Substitutions in a minibinder against a DUF2007 domain-containing protein

The target is a DUF2007 domain-containing protein from a Deltaproteobacteria bacterium.

Target sequence: MKRVTVLDNRFEADVFSDALSKEGIPHLVRSFEDTAYDGIYVSQKGWGEILVYEEHFERAKEIIEEARRGFD

Starting binder sequence: NALIELYKRIFMRSSSKEMKKLGVKDRKRLRREARREVRKAVSKLSEDASARKIRRVFFKAFRKMQRIIRRAAAQ

Predicted starting complex, target first:
């Protein structure tokens, strides 16, 4: 699986996960907030990440970029 | 506005997940605060608000709510 985005917080995770699920894209949300290196990992890696299989990477990237930008 | 209703639902779900390490009384108090923050966020938006404005308002509100939750957890 490839990392399609890093996440600043749980709200982003839930927004992007909902968008990917609606498009039928399998994904894994991984959070770093519960690690033994909490302060170090949070500053270096952020709150978490989303992983997808390579066959979905380009479409998943587009969906997340659209969700980040907003549309008028 | 369907996007506003979606973000309201996700806001409450995400806030509840952030509260999971808190005691019952703190979770109840902060859930009421989260509902208040949602109402304030919605009050800044018109029915024809752009998706960008809706997202910006809710992301800003969530950063505030997350600070409140983390402050309670640090006690």
């Amino acid at each position: 699986m490839k990392r399609v985005t890093v996440l600043d917080n749980r709200f982003e995770a839930d927004v992007f996960s909902d968008a990917l699920s609606k498009e039928g894209i399998p994904h894994l949300v991984r959070s770093f907030e519960d690690t033994a290196y909490d302060g170090i990992y949070v500053s270096q890696k952020g709150w978490g990440e989303i992983l997808v299989y390579e066959e979905h990477f380009e479409r998943a990237k587009e969906i997340i970029e659209e969700a980040r930008r907003g549309f008028d | 506005n369907a996007l506003i209703e979606l973000y309201k639902r996700i806001f409450m779900r995400s806030s509840s997940k952030e509260m999971k390490k808190l005691g019952v009384k703190d979770r109840k108090r902060l859930r009421r605060e989260a509902r208040r923050e949602v109402r304030k966020a919605v009050s800044k938006l018109s029915e024809d608000a752009s998706a960008r404005k809706i997202r910006r308002v809710f992301f800003k509100a969530f950063r505030k709510m997350q600070r409140i939750i983390r402050r309670a957890a640090a006690q």

All structures and changes in binding described here come from computation, not from experiment.

Problem: The starting binder, the first parent, receives Leu6Tyr in helix 1 and Glu37Gln in helix 2. How does the variant compare?

Solution: Predicted affinity is essentially unchanged, so the parent stays. The starting binder has no reliably modelled position on the target. In the variant, Tyr6 hydrogen-bonds to target Asp18 and Gln37 makes no lasting contact, but the pair brings no net gain.

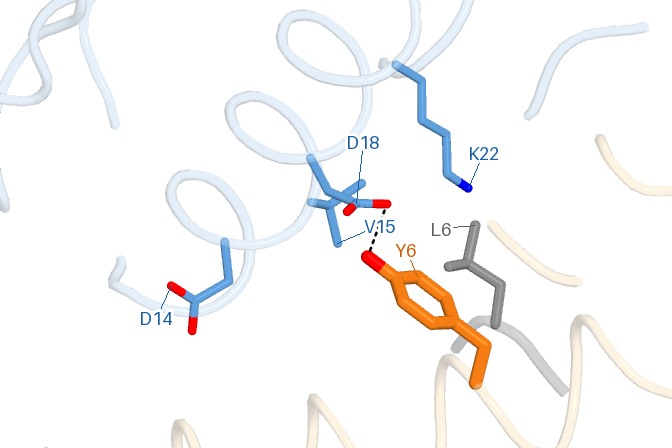
Leu6Tyr is shown with target Asp14, Val15, Asp18 and Lys22; in the close-ups, the old side chain is gray, the new one orange and target residues blue. Here and below, any dashes link polar atoms that lie close in one sampled model; the text follows the consensus of the predictions, so the two can differ.

Problem: What follows from Arg13Lys in helix 1 together with Phe58Lys in helix 3?

Solution: Predicted binding is weaker, and both are dropped. The first substitution keeps a positive charge, while the second replaces an aromatic ring with one. Neither parent nor variant docks convincingly, so contacts cannot explain the decline.

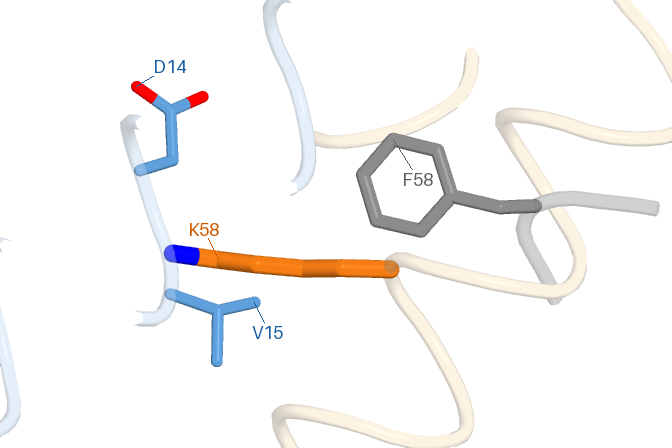
Phe58Lys is shown with target Asp14 and Val15, the old binder laid onto the new pose.

Problem: A variant combines Lys21Arg in a loop with Phe62Ser and Gln66Met in helix 3. How does it fare?

Solution: Predicted affinity is much higher, and this variant becomes the parent. A defined binding mode emerges: Arg21 forms a salt bridge with target Asp34, Ser62 sits against target Phe11, and Met66 rests on target Asn9. A small residue at 62 may make room for the target's ring, although no substitution can be credited separately.

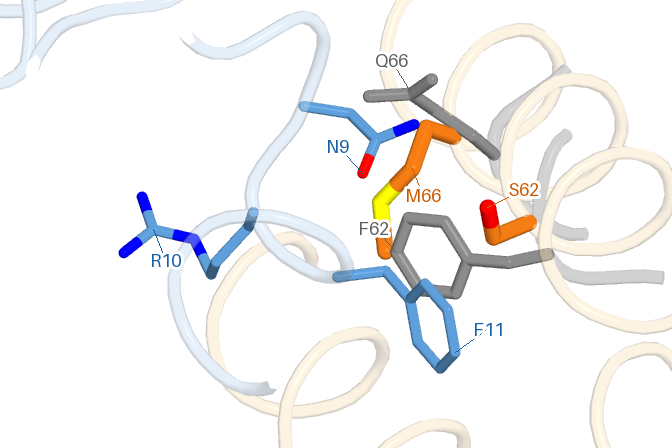
Phe62Ser and Gln66Met are shown with target Asn9, Arg10 and Phe11.

Problem: What is the effect of Lys17Arg in helix 1 with Arg52Glu and Ser62Phe in helix 3?

Solution: The set is predicted to diminish binding sharply and is discarded. In the parent, Lys17 lies against target Arg10 and pairs with target Asp14, Arg52 touches target Gly70, and Ser62 meets target Phe11. The variant has no dependable placement. Restored bulk at 62 could crowd the target's ring, but the charge reversal at 52 or the change at 17 may also matter.

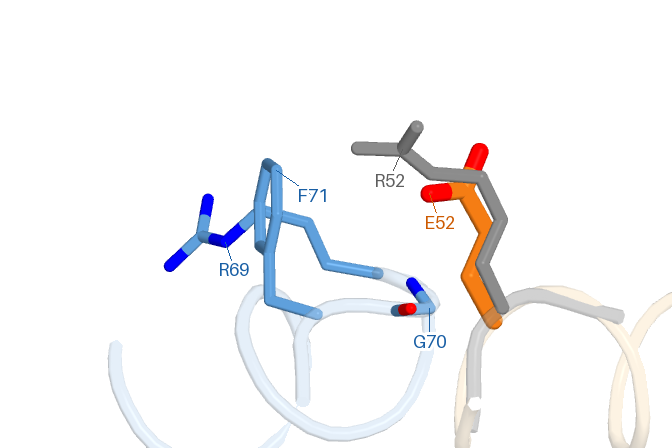
Arg52Glu is shown with target Arg69, Gly70 and Phe71, the variant laid onto the earlier design's pose.

Problem: Helix 3 receives Phe59Gly and Arg63Glu. What happens to binding?

Solution: Predicted binding is stronger, and both are carried forward. Phe59 leans on target Phe11 and Val15 in the parent, whereas Gly59 only grazes target Asn9 and Phe11. Position 63 stays marginal, brushing target Asp8 and Asn9 as arginine and just Asn9 as glutamate.

The binder also shifts. Its Ile10 now rests on target Asp18, its Arg13 forms a salt bridge with that aspartate, and its Ser14 hydrogen-bonds to target Asp14. In exchange, Ser14 leaves target Arg10 and Phe11, and binder Lys17 leaves Arg10. Removing a large ring may let helix 1 settle more favorably, though the two substitutions are not separated.

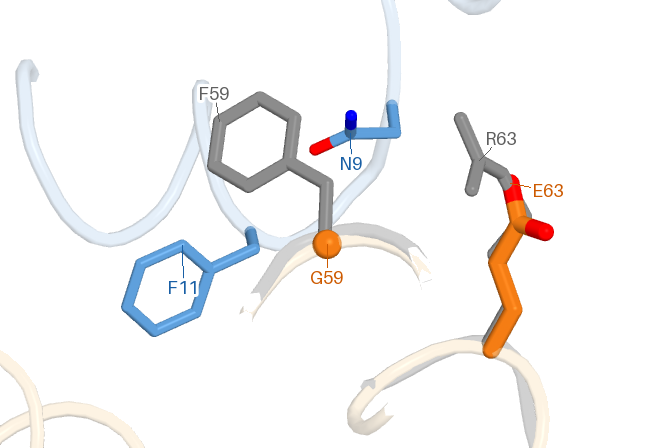
Phe59Gly and Arg63Glu are shown with target Asn9 and Phe11, the old binder laid onto the new pose.

Problem: How does Arg70His, near the end of helix 3, affect the design?

Solution: It is predicted to be tolerated, with no real gain, so the parent keeps arginine. Arg70 forms a salt bridge with target Glu33 but also lies near the like charge of target Arg10. His70 makes no persistent contact. Losing an attraction and a repulsion together plausibly evens out.

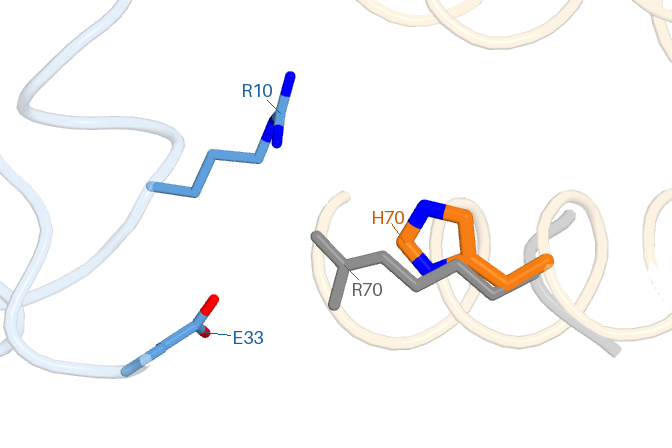
Arg70His is shown with target Arg10 and Glu33.

Problem: What does Ala51Gly in helix 3 do?

Solution: Predicted affinity is lower, and alanine stays. Ala51 skims target Arg68, Arg69 and Gly70, while Gly51 only brushes target Asp72. Farther along the helix, binder Arg70 loses its salt bridge to target Glu33. Glycine is a poorer helix former than alanine and may loosen this segment, although the earlier gain with Gly59 shows that it is not unwelcome everywhere.

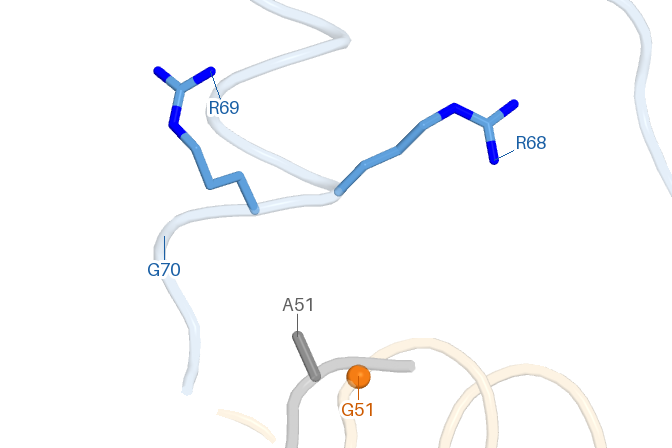
Ala51Gly is shown with target Arg68, Arg69 and Gly70.

Problem: Tyr7Phe removes a hydroxyl from helix 1. What is the result?

Solution: The substitution is predicted to diminish binding and is not kept. Both rings lie against target Phe11 and Val15, so the contacts do not explain the preference for tyrosine.

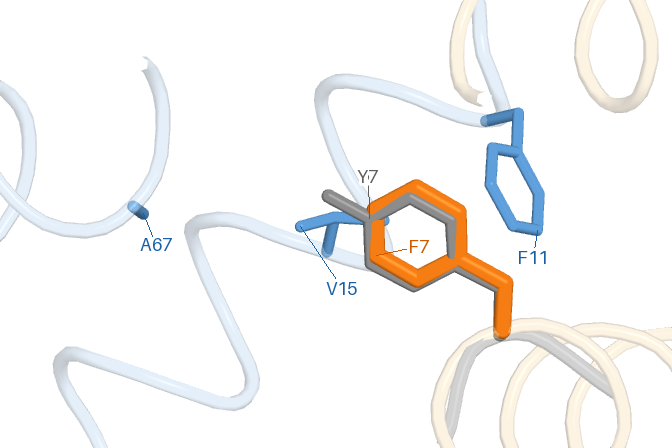
Tyr7Phe is shown with target Phe11, Val15 and Ala67.

Problem: How does a variant with Ser14Asn and Glu18Gln in helix 1 and Phe58Met in helix 3 compare?

Solution: Predicted binding is far weaker, so the parent stands. In the parent, Ser14 hydrogen-bonds to target Asp14, Glu18 forms a salt bridge with target Arg10, and Phe58 meets target Phe11. The variant cannot be placed with confidence. Glutamine lacks the charge for that bridge, asparagine is larger than serine, and methionine has no ring; any of these could contribute.

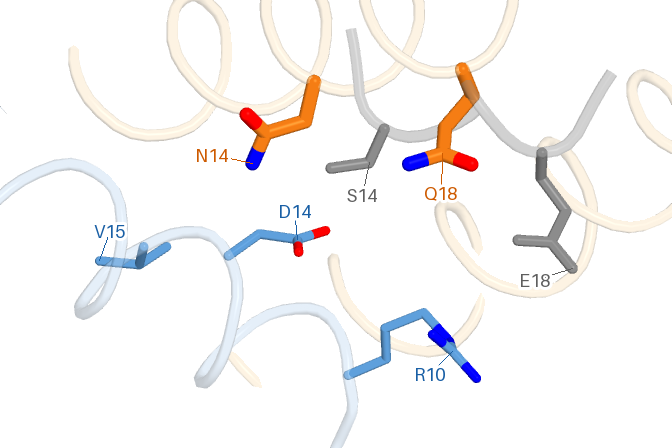
Ser14Asn and Glu18Gln are shown with target Arg10, Asp14 and Val15.

Problem: Consider Phe11Arg and Glu18Asn in helix 1 with Ala51Phe in helix 3. What is expected?

Solution: The combination is predicted to be severely damaging and is set aside. The parent's Phe11 touches the target's own Phe11, its Glu18 pairs with target Arg10, and its Ala51 lies lightly along target Arg68 to Gly70. No clear binding mode survives. Possible causes are a charge in a nonpolar contact, the missing salt bridge and added bulk at 51.

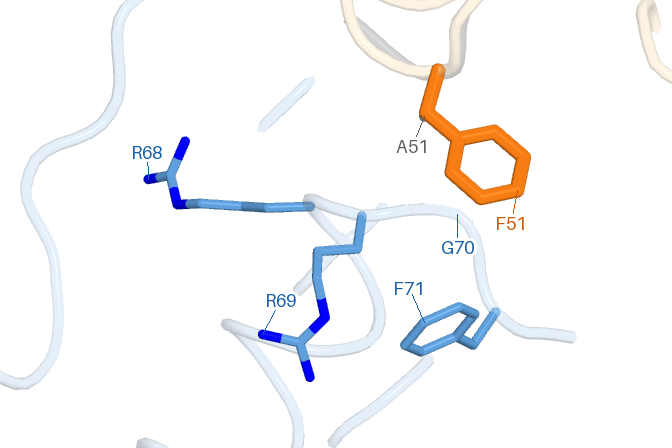
Ala51Phe is shown with target Arg68, Arg69, Gly70 and Phe71, the variant laid onto the earlier design's pose.

Problem: What comes of Ile10Ala in helix 1 with Phe58Gly and Ser62His in helix 3?

Solution: Predicted affinity falls steeply, and none is retained. The parent's Ile10 spans target Phe11, Asp14, Val15 and Asp18, while its Phe58 and Ser62 both adjoin target Phe11. The variant's docking is uncertain. Shrinking two hydrophobic side chains while enlarging the serine probably spoils the fit around the target's ring.

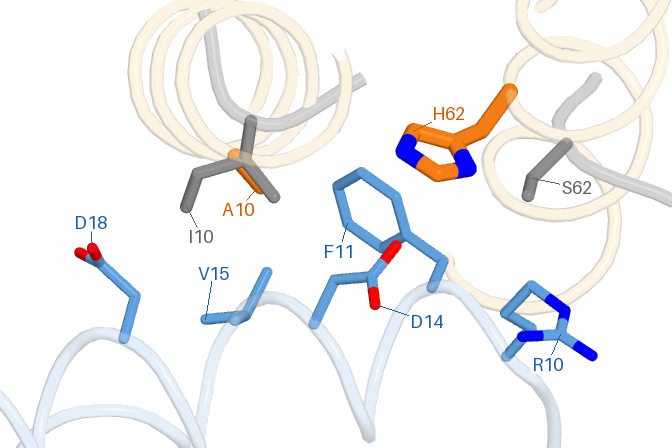
Ile10Ala and Ser62His are shown with target Arg10, Phe11, Asp14, Val15 and Asp18.

Problem: What does Phe58Glu in helix 3 do on its own?

Solution: It is predicted to be highly damaging, so phenylalanine stays. The ring contact with target Phe11 gives way to a model with no settled arrangement. Here the loss belongs to position 58 alone. A carboxylate is costly to remove from water and is probably a poor replacement for a nonpolar ring at this spot.

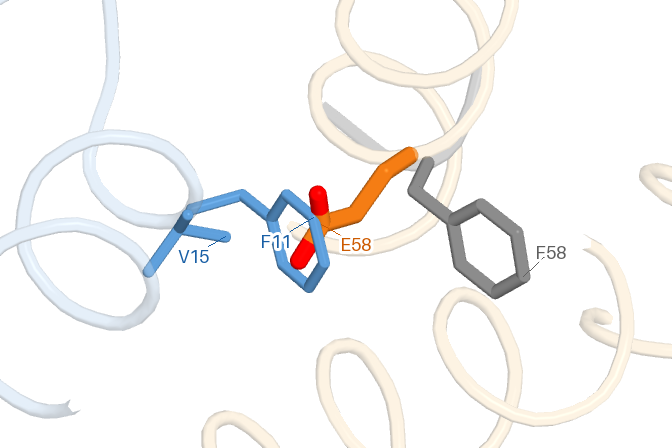
Phe58Glu is shown with target Phe11 and Val15, the variant laid onto the earlier design's pose.

Problem: Leu6Arg in helix 1 joins Ala51Glu and Phe58Met in helix 3. How does binding respond?

Solution: Predicted binding is much weaker, and the parent is kept. Leu6 only grazes target Asp18 and Lys22. Arg6 presses against both, gaining a salt bridge to the aspartate but approaching the lysine's like charge. Glu51 brushes target Lys22 in place of the Arg68 to Gly70 stretch, and Met58 still meets target Phe11.

The binder moves, and its Ser14 gains contact with target Arg10 and Phe11, including a hydrogen bond to the Arg10 backbone. However, binder Tyr7 leaves target Phe11, binder Arg13 loses target Asp18, and binder Arg55 loses its hydrogen bond to the backbone of target Arg68. The new contacts apparently do not repay these losses.

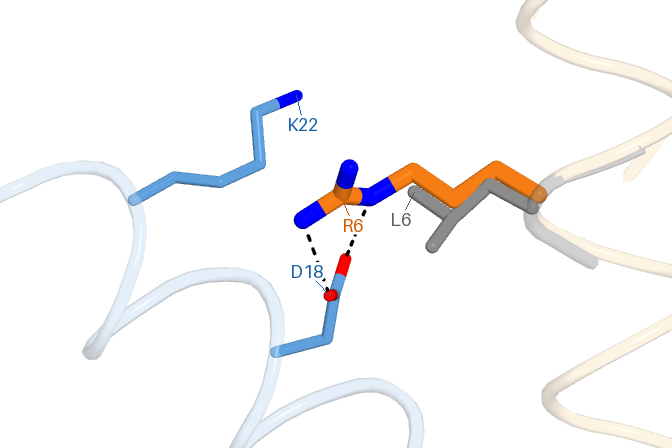
Leu6Arg is shown with target Asp18 and Lys22, the old binder laid onto the new pose.

Problem: How do Tyr7Ser in helix 1 and Met66Lys in helix 3 fare together?

Solution: The pair is predicted to diminish binding greatly and is dropped. In the parent, Tyr7 covers target Phe11 and Val15, and Met66 lies along target Arg10. The variant finds no convincing position. Serine is probably too small to cover that nonpolar patch, and lysine may repel the arginine.

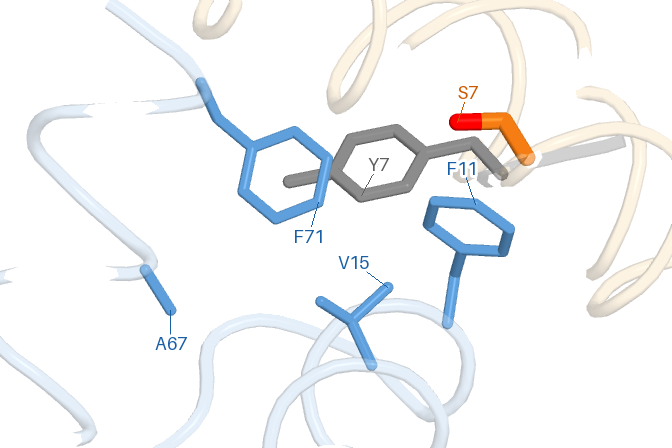
Tyr7Ser is shown with target Phe11, Val15, Ala67 and Phe71.

Problem: What follows from Leu3Met in helix 1 with Phe58Ile in helix 3?

Solution: Predicted affinity is far lower, so neither is adopted. The parent sets Leu3 against target Gly70 and Phe58 against target Phe11, whereas the variant's placement is unreliable. Both replacements are hydrophobic, which suggests that shape matters too at one or both positions.

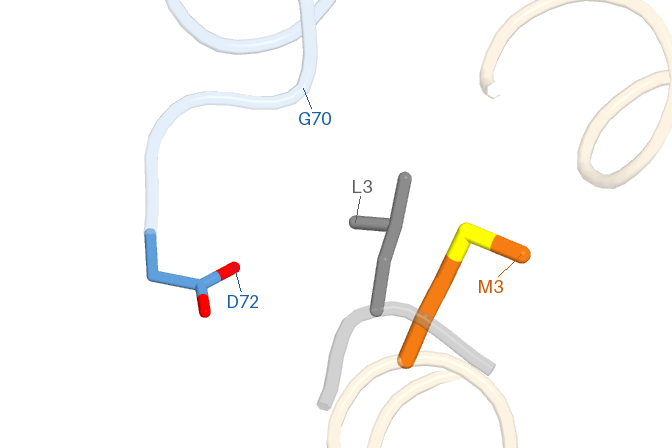
Leu3Met is shown with target Gly70 and Asp72, the variant laid onto the earlier design's pose.

Problem: What does Leu6Tyr in helix 1 do alone in the present parent?

Solution: It is predicted to boost binding, and the variant becomes the parent. Where leucine merely skims target Asp18 and Lys22, tyrosine hydrogen-bonds to Asp18 and lies against both that residue and target Phe71. It offers a ring and a hydrogen-bond donor without adding positive charge near Lys22. Paired with Glu37Gln in the starting binder it brought no gain, so its value may depend on an established interface.

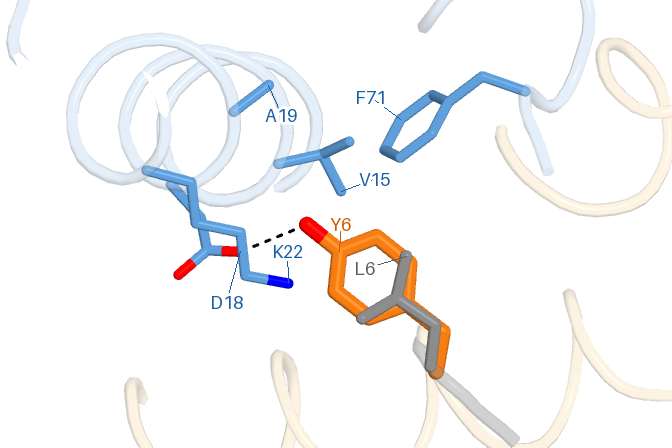
Leu6Tyr is shown with target Val15, Asp18, Ala19, Lys22 and Phe71.

Problem: A variant carries Arg13Gln in helix 1, Glu33Lys in helix 2 and Arg52Glu in helix 3. What is the effect?

Solution: The set is predicted to be very damaging and is left behind, and the variant has no well-defined docking. In the parent, only Arg13 of the three holds the target steadily, through its salt bridge to Asp18. Neutral glutamine cannot keep that bridge, making it the natural suspect, though the two charge reversals could act indirectly.

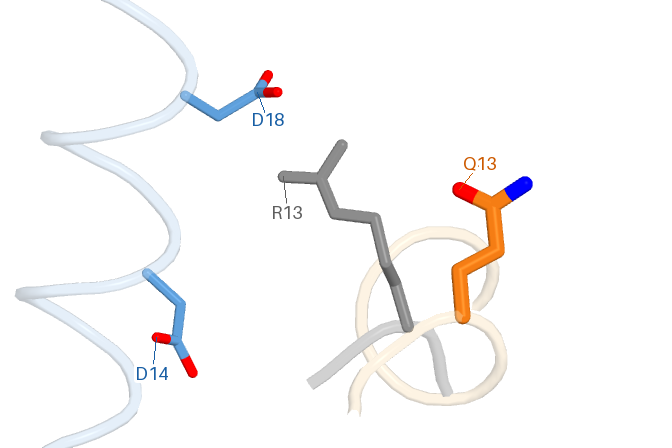
Arg13Gln is shown with target Asp14 and Asp18, the variant laid onto the earlier design's pose.

Problem: What happens with Glu5Asp in helix 1 plus Gly59Arg and Ser62Phe in helix 3?

Solution: Predicted binding is far weaker, and the parent stays. Position 5 has no lasting target contact either way. Unlike glycine, which just brushes target Asn9 and Phe11, Arg59 forms a salt bridge with target Asp8, leans on target Phe71 and hydrogen-bonds to its backbone. Phe62 touches target Asn9 as well as Phe11.

The binder shifts, bringing its Ser14 and Lys17 against target Arg10 and pairing Lys17 with target Asp14. Meanwhile, binder Leu3, Tyr6 and Ile10 lose their contacts with target Gly70, Phe71 and Asp14, respectively. Bulk at 59 and 62 may pry helix 1 from its seat, outweighing the new contacts.

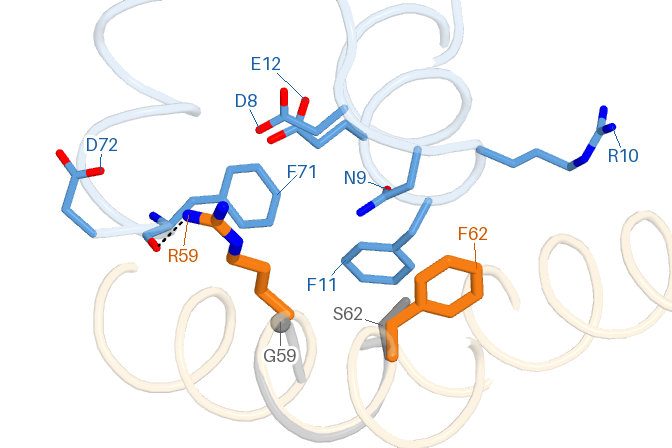
Gly59Arg and Ser62Phe are shown with target Asp8, Asn9, Arg10, Phe11, Glu12, Phe71 and Asp72, the old binder laid onto the new pose.

The best design overall carries Leu6Tyr, Lys21Arg, Phe59Gly, Phe62Ser, Arg63Glu and Gln66Met. Its interface is confidently modelled, and its predicted affinity is much higher than that of the starting binder.

Final binder sequence: NALIEYYKRIFMRSSSKEMKRLGVKDRKRLRREARREVRKAVSKLSEDASARKIRRVFGKASEKMMRIIRRAAAQ

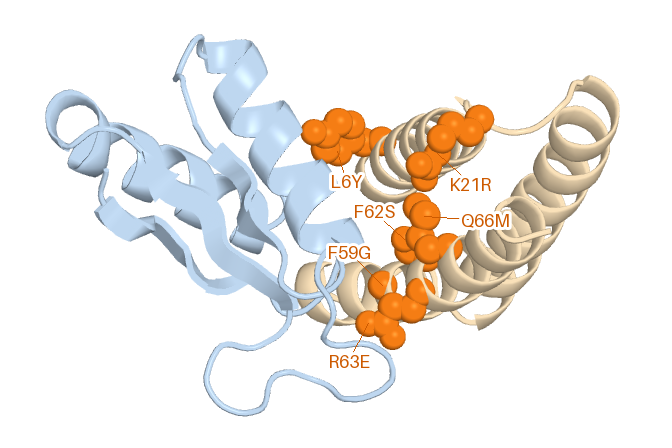
The whole final complex is shown with the target pale blue, the binder pale orange and the side chains that differ from the start as orange spheres.

Against this target, the predictions favor a close nonpolar fit around its Phe11 and Val15, supplied by binder Tyr7, Ile10 and Phe58. Single substitutions support tyrosine over phenylalanine at 7 and phenylalanine over glutamate at 58. Small residues at binder positions 59 and 62 appear to leave the necessary room, though that evidence comes from combined substitutions. Binder Leu3 and Tyr6 extend the contact to target Gly70 and Phe71, Met66 lies along target Arg10, and alanine is preferred to glycine at 51.

Around this core, the predictions favor matching polar partners: binder Tyr6 and Arg13 for target Asp18, Ser14 for target Asp14, Glu18 for target Arg10, and Arg55 for target Glu12 and the Arg68 backbone. The bridge from binder Arg70 to target Glu33 appears dispensable. They argue against charged or much smaller residues in the nonpolar core, against bulk at 59 and 62, and against new salt bridges that come at the cost of helix 1's existing contacts.